# Substitutions in a minibinder against RpfG

The target was the cyclic di-GMP phosphodiesterase response regulator RpfG from Clostridia.

Target sequence: MKKTRLNRQQGQAAELTGTATTGQPFKEGELAFPEIVAVAAAKEKLLLHIREMEELYKVLHKRVQELDKARREHQDMFLAAMETLARTLEAKDGYTRGHSERVSGYAVHLASRLGLEKDTVEKLRLAASLHDLGKIGIHDTILNKATPLTATEFALIKQHPDIGARILQPMAPLKELLPWIRHHHERYDGMGYPDGLRGEAIPLGARIIPWPIVSTP

Starting binder sequence: QSPAMRKYNRKFEAAEQAEMDFLERKENGEGGSPDEDEAFLQALIEALLSLIKNFVAYVEEEEANQ

Folding the sequences together gives this model.
């Protein structure tokens, strides 16, 4: 009697539960078969949603990586163009080939010896290679004059740090470099230009860049 | 790389090549007169500035659309 009744109930439970999920609670806490099926169906829907969310995350992550790559390509092309412009200006100014590379090399060496972070050292390298870019705004007859400059002519040359910073201002990634380029002719005693900054009011990068220039005759 | 980026890359490469060719000619004693060399370098600078300004405007428009 007991075995027969139990066998029927187990047979019916096995048929209903075999279509839904693994593992079925059917012992002491009797659960109605429709509730067991509903829980299994809800679990299957949840698992499907989890897989869908995982796929959406992969798509989003890939898109973020693509956008980041495109921005780096834009920055690299702009910087290469700026370096070409700086080299062309050096040729126009009568500097020997490689002047900006030598200034940047010394500035990087000094910054590394001071223990500055790699990102800061790279920004200093860029600022040093571009420090005289503003000379494109100065007439050749003044820039290349063999005789002493008049006070008026010298005042025009003094504009090149500000001109250089303004040329680069539209590119947001370069904004941290702009004070270093603008102030690279400031002097610790306050007798420099354009603003007459003195002492540690002069940004550290602006003090590093001119060190190689001032240290040579 | 987009078609616009390839176009800008070619233009910047051409400008860099023109600068390198000028320096090579000058080193080989094949440069122009001082006035001709100065005019060439000034024209190259002005072309680079125009190209850079247009490229910056293009990049800013592209990034605003992201």
């Amino acid at each position: 009697m007991k075995k027969t009744r139990l066998n029927r109930q187990q047979g019916q439970a096995a048929e209903l539960t075999g279509t839904a999920t693994t593992g079925q609670p059917f012992k002491e806490g009797e659960l109605a078969f429709p509730e067991i099926v509903a829980v299994a169906a809800a679990k299957e829907k949840l698992l499907l949603h989890i897989r869908e969310m995982e796929e959406l995350y992969k798509v989003l992550h890939k898109r973020v990586q693509e956008l980041d790559k495109a921005r780096r390509e834009h920055q690299d092309m702009f910087l290469a163009a700026m370096e070409t412009l700086a080299r062309t200006l050096e040729a126009k100014d009568g500097y020997t080939r490689g002047h900006s590379e030598r200034v940047s090399g010394y500035a990087v060496h000094l910054a590394s010896r001071l223990g500055l972070e790699k990102d800061t050292v790279e920004k200093l390298r860029l600022a040093a290679s571009l420090h005289d870019l503003g000379k494109i705004g100065i007439h050749d007859t003044i820039l290349n004059k063999a005789t002493p400059l008049t006070a008026t002519e010298f005042a025009l040359i003094k504009q090149h740090p500000d001109i250089g910073a303004r040329i680069l201002q539209p590119m947001a990634p370069l904004k941290e470099l702009l004070p270093w380029i603008r102030h690279h002719h400031e002097r610790y005693d306050g007798m420099g230009y354009p603003d007459g900054l003195r002492g540690e009011a002069i940004p550290l990068g602006a003090r590093i860049i001119p060190w190689p220039i001032v240290s040579t005759p | 790389q987009s078609p616009a980026m390839r176009k800008y890359n070619r233009k910047f490469e051409a400008a860099e090549q023109a600068e390198m060719d000028f320096l090579e000619r000058k080193e080989n004693g094949e440069g122009g007169s001082p006035d001709e060399d100065e005019a060439f370098l000034q024209a190259l600078i002005e072309a680079l500035l125009s190209l850079i300004k247009n490229f910056v405007a293009y990049v800013e428009e592209e990034e605003a659309n992201q």

All structures and binding effects described here were predicted by computation, and none was measured in an experiment.

## 1. F12V

Under F12V, the interface was predicted to become far weaker than in the starting design. Phe12, on the binder's first helix, had rested against target Met77 and Ala81. With valine there, the binder could not be placed reliably. The short, branched side chain probably could not cover the nonpolar surface reached by the ring. The start remained the running best.

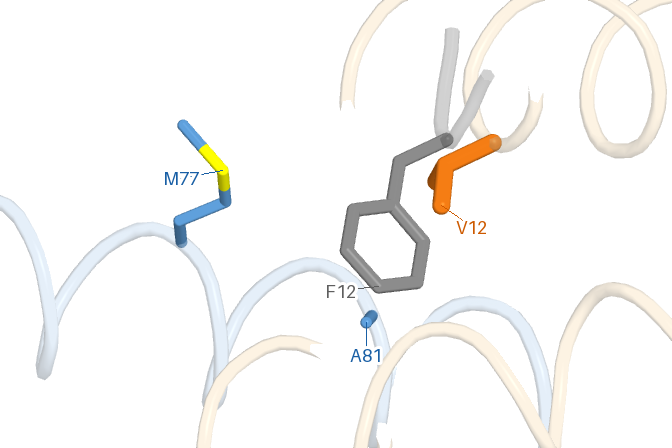
F12V laid onto the earlier design's pose, with the old side chain in gray, the new one in orange, and target Met77 and Ala81 in blue. In every panel, a dashed line is a polar contact in that particular model; the text goes by what most predictions agree on, which may be fewer bonds.

## 2. F55H

Note on F55H: predicted binding went down sharply. Phe55, on the binder's second helix, had lain against target His74, Met77 and Phe78, and the variant had no dependable bound arrangement. Histidine kept a ring but made it smaller and more polar, which likely suited this largely hydrophobic patch poorly. The substitution was dropped.

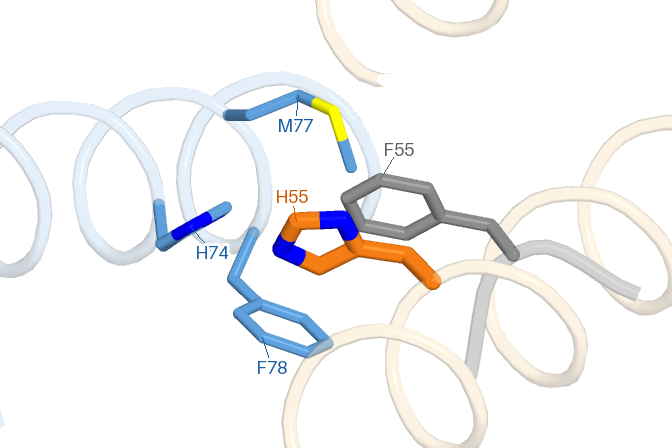
F55H beside target His74, Met77 and Phe78.

## 3. L49A

The L49A variant was expected to bind much more weakly than the running best. Binder Leu49, midway along the second helix, had contacted target Leu85 and Ile136. The variant's position on the target was uncertain, so any explanation was an inference: trimming leucine to a methyl group may have left a gap among these aliphatic side chains. Leucine was retained.

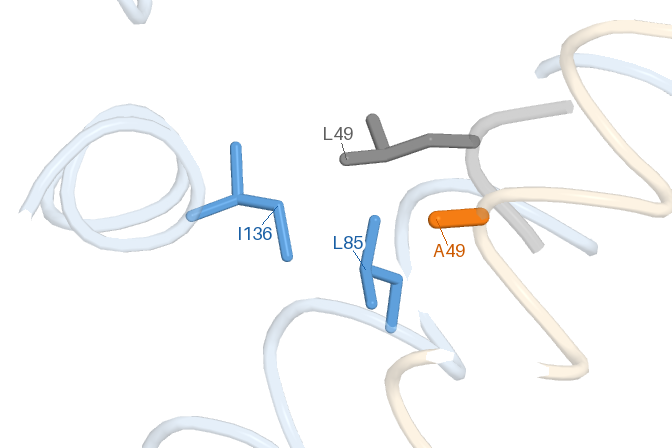
L49A with target Leu85 and Ile136.

## 4. I45T

Under I45T, the modelled interface became weaker. Ile45, on the binder's second helix, had nestled among target Leu85, Thr88, Leu89, Lys92 and Ile136, whereas threonine only grazed them. Reduced bulk and a hydroxyl in mostly nonpolar surroundings plausibly accounted for the decline. Binder Leu49 also lost contact with target Leu85. The start was still the running best.

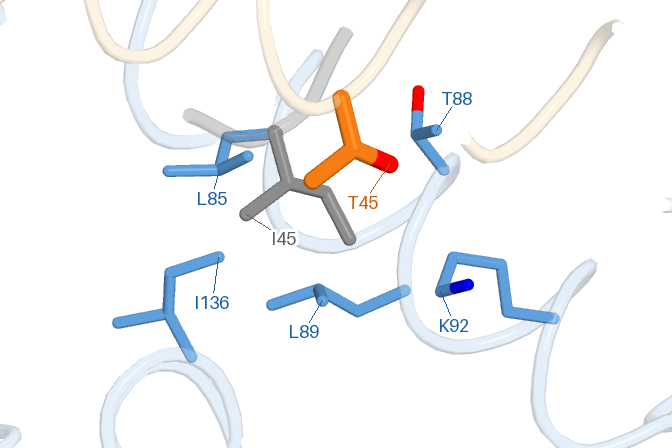
I45T among target Leu85, Thr88, Leu89, Lys92 and Ile136.

## 5. E16N+E38D

Note on E16N+E38D: computed binding went up. On the binder's first helix, Glu16 had formed a salt bridge with target Arg87, while Asn16 hydrogen-bonded to both Thr84 and Arg87 of the target. On the second helix, Asp38 kept the salt bridge to target Lys92 but gave up glutamate's packing against it, and in this model it no longer lay close to the like-charged target Asp140. Binder Leu49 lost its contact with target Leu85.

The new hydrogen bonds or reduced repulsion could have helped, but neither substitution was tested alone. Both were carried forward in the new running best.

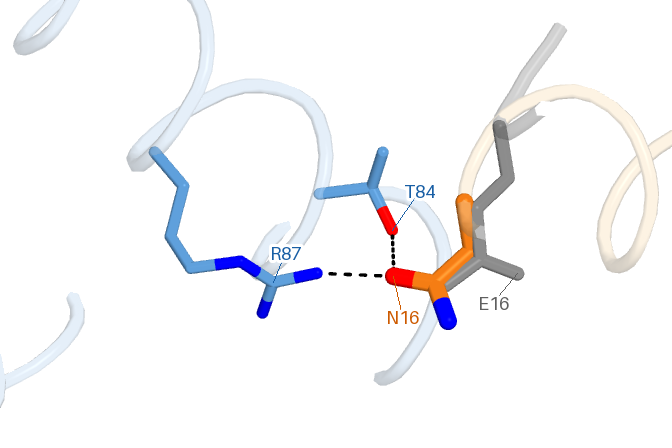
E16N with target Thr84 and Arg87.

## 6. N9K+A14Q

The N9K+A14Q variant was expected to bind about as tightly as the running best. Both positions lay on the binder's first helix. Lys9 leaned on target Met77 as asparagine had, and neither alanine nor glutamine at position 14 made a lasting contact with the target. The added charge and amide apparently found no new partners, and neither substitution was kept.

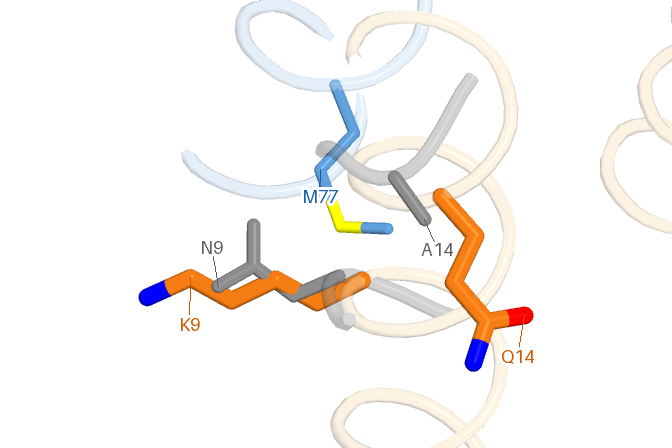
N9K and A14Q, shown with target Met77.

## 7. L48M

Under L48M, the interface was predicted to weaken. Leu48, on the binder's second helix, had sat against target Thr84 and Leu85. Methionine kept those neighbours and also reached target Ala81, but binder Ile52 lost its contact with target Phe78. The longer, more flexible chain may have disturbed the adjacent packing, so the extra reach brought no net benefit. Leucine stayed.

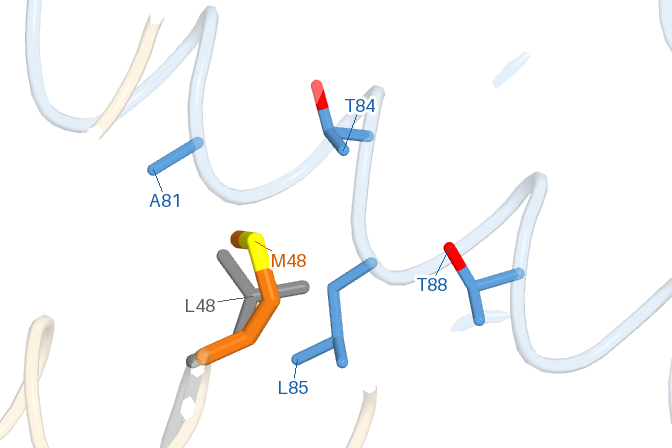
L48M near target Ala81, Thr84, Leu85 and Thr88.

## 8. E19D

Note on E19D: predicted binding stayed roughly level. Glu19, on the binder's first helix, had formed a salt bridge with target Arg87 and touched target Thr88. Aspartate preserved both interactions and added a hydrogen bond to that threonine, while binder Met20 and Leu23 came against the arginine. The contacts did not explain why these additions brought no gain. The running best was unchanged.

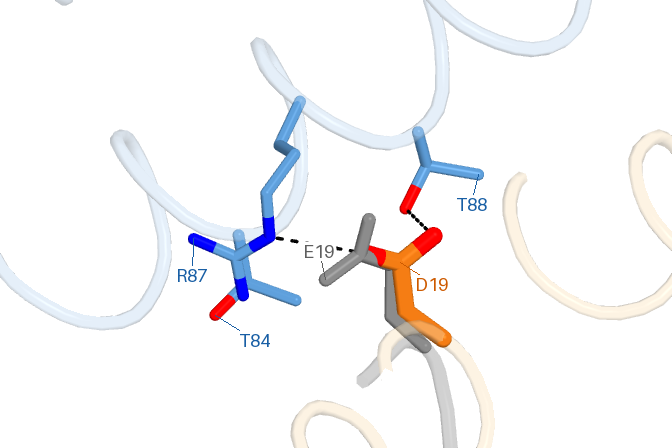
E19D with target Thr84, Arg87 and Thr88.

## 9. Y8W

The Y8W variant was expected to bind more tightly than the running best. Tyr8, on the binder's first helix, had only brushed target Met77, whereas tryptophan settled against both Met77 and Ala81. Its larger ring system probably covered this nonpolar patch more fully.

Nearby contacts shifted too. Binder Phe12 left target Met77 and gained target Ala80 and Thr84, binder Asn16 packed against that threonine, and binder Met5 lost target Glu73 and His74. This design became the running best.

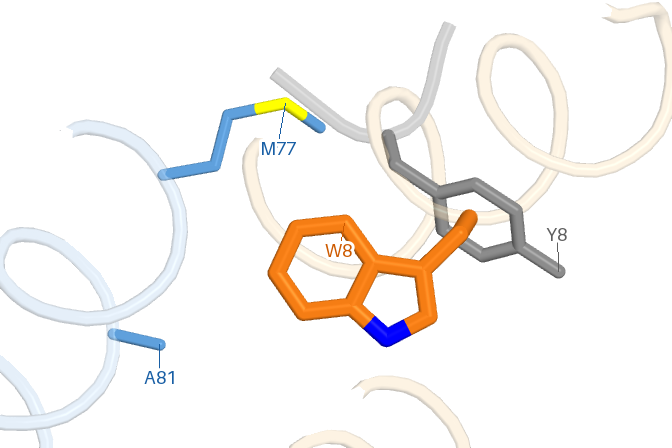
Y8W beside target Met77 and Ala81.

## 10. E19L

Under E19L, the modelled interface became stronger. Leucine gave up the salt bridge from the binder's first helix to target Arg87 and instead lay against Arg87 and Thr88. Binder Met20 gained contact with that arginine, while binder Asn16 lost its hydrogen bond to it.

Since aspartate had been no better than glutamate, this position seemed to gain more from covering the arginine's aliphatic stem and the threonine's methyl group than from pairing charges. E19L joined the running best.

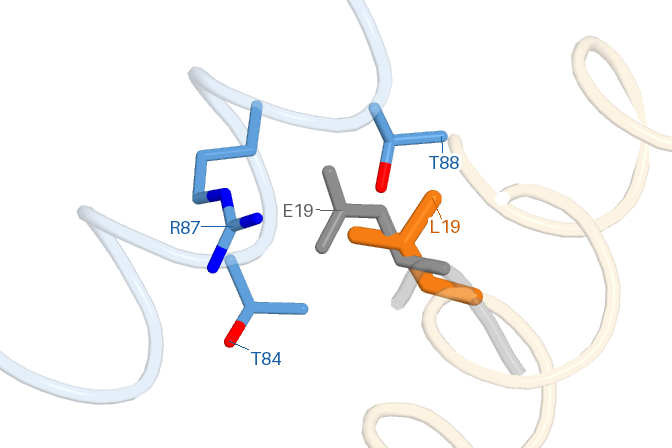
E19L with target Thr84, Arg87 and Thr88.

## 11. F12S

Note on F12S: computed binding fell steeply. In the running best, binder Phe12 had covered target Ala80, Ala81 and Thr84, but serine scarcely reached Ala81. On the other helix, binder Gln42 lost its hydrogen bond to the backbone of target Ile136. Together with F12V, this suggested that these small target side chains needed a large hydrophobic partner, even with binder Trp8 nearby. Phenylalanine was retained.

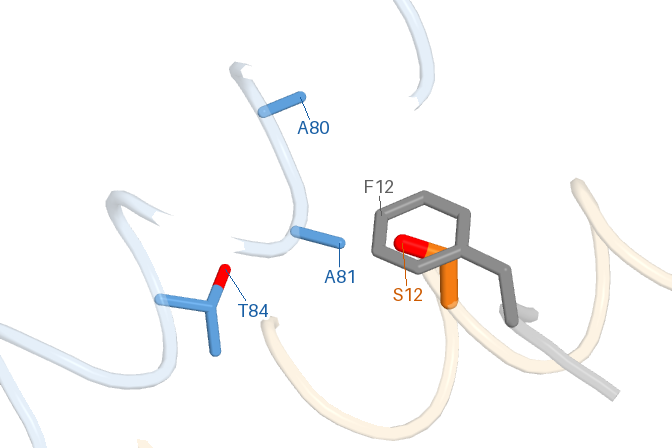
F12S with target Ala80, Ala81 and Thr84.

## 12. M20E

The M20E variant was expected to hold the target about as tightly as the running best. Met20, on the binder's first helix, had rested on target Arg87, and glutamate replaced that contact with a salt bridge. The attraction may have been offset by lost packing and the cost of stripping water from the charges. The substitution was not carried forward.

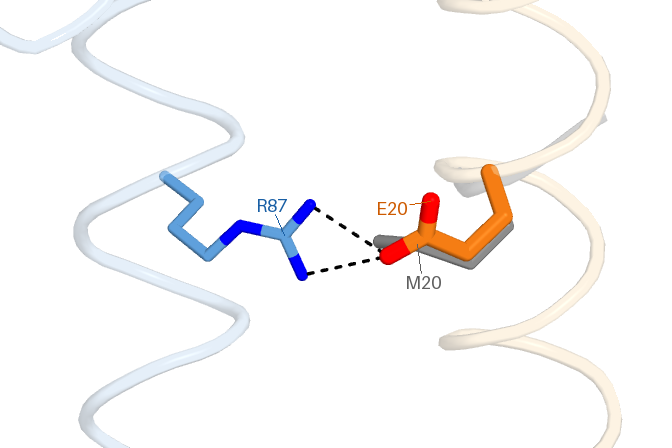
M20E beside target Arg87.

## 13. F55Y

Under F55Y, the predicted interface became neither clearly stronger nor weaker. Tyrosine preserved the second helix's packing against target His74, Met77 and Phe78 and added a hydrogen bond to His74. Binder Met5 and Asn9 meanwhile lost contact with target Met77. Set against F55H, the result suggested that a polar group was tolerated as long as the six-membered ring remained. The running best kept phenylalanine.

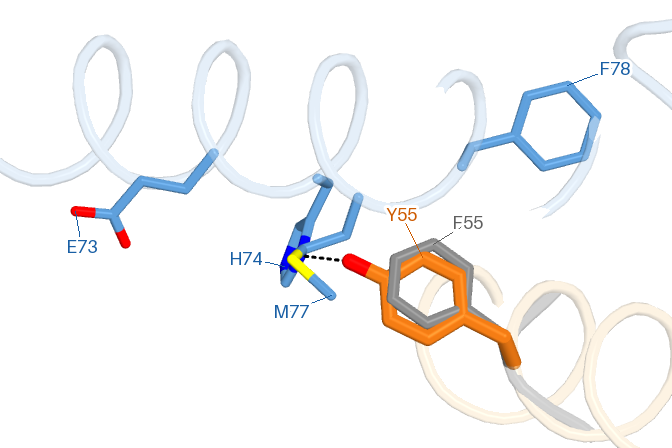
F55Y near target Glu73, His74, Met77 and Phe78.

## 14. L48M+L49A

Note on L48M+L49A: predicted binding dropped by a large margin. On the binder's second helix, Met48 again added target Ala81 to its contacts with Thr84 and Leu85. Binder Leu49 had by now been touching target Leu85 and Ile167, and alanine made no persistent contact. Binder Gln42 lost its hydrogen bond to the target Ile136 backbone, and binder Ile52 and Lys53 parted from target Met171 and Pro170, respectively.

Each substitution had been unfavorable alone on an earlier design, L49A more so, and methionine evidently could not compensate for the missing bulk next door. Neither was kept.

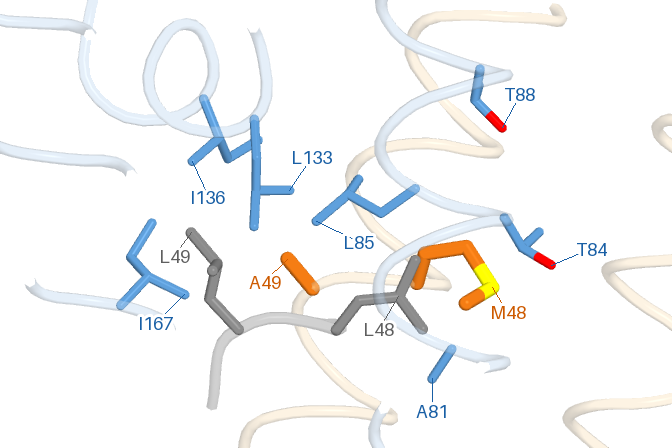
L48M and L49A with target Ala81, Thr84, Leu85, Thr88, Leu133, Ile136 and Ile167.

## 15. K53V

The K53V variant was expected to bind about as well as the running best. Lys53, on the binder's second helix, had lain against Pro170 in a target loop, while valine only skimmed Pro170 and Met171. The lysine's contact therefore seemed to contribute little. The running best stood.

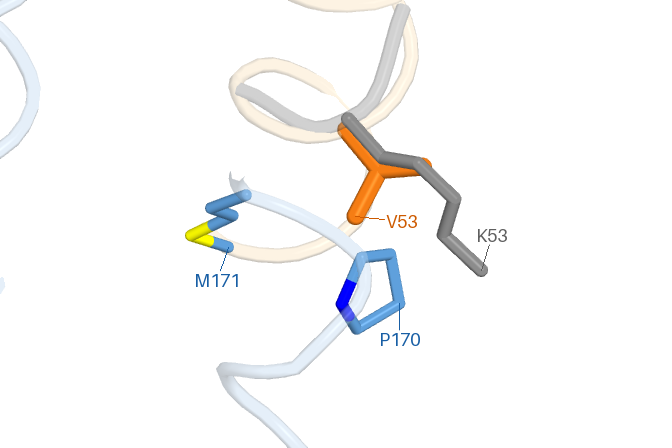
K53V beside target Pro170 and Met171.

## The overall best design

The highest-ranked binder was design 10, carrying Y8W+E16N+E19L+E38D. Its predicted binding was far better than that of the start, and its interface was modelled with confidence.

Final binder sequence: QSPAMRKWNRKFEAANQALMDFLERKENGEGGSPDEDDAFLQALIEALLSLIKNFVAYVEEEEANQ

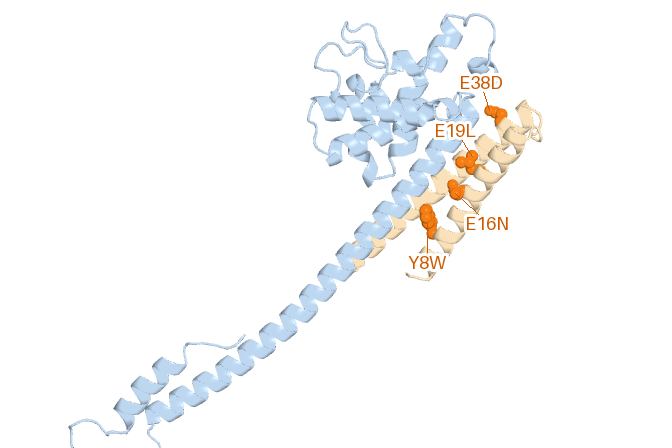
The whole final complex, with the target in pale blue, the binder in pale orange, and side chains that differ from the start as orange spheres.

## What RpfG wants from a binder

On the binder's first helix, the predictions favored large aromatics, Trp8 and Phe12, over the target surface formed by Met77, Ala80, Ala81 and Thr84. Beside target Arg87 and Thr88, they preferred leucine at position 19 to an acidic residue. Binder Asn16 and Asp38 were favored as a pair, ending with a hydrogen bond to target Thr84 and a salt bridge to target Lys92, respectively. Asp38 lay near target Asp140 in the final model, so relief of repulsion remained a doubtful explanation.

On the second helix, the predictions favored a closely fitted aliphatic core of Ile45, Leu48 and Leu49 around target Leu85, and phenylalanine or tyrosine at position 55 against target His74, Met77 and Phe78. Binder Ile52 and Val56 extended this face toward target Met171, though neither was varied.

The substitutions to avoid, by these predictions, were smaller residues at binder positions 12 and 49, threonine at 45, methionine at 48 and histidine at 55. An added hydrogen bond at 19 or 55, or a salt bridge at 20, brought no clear gain, whereas both single substitutions that improved predicted binding added nonpolar coverage of the target.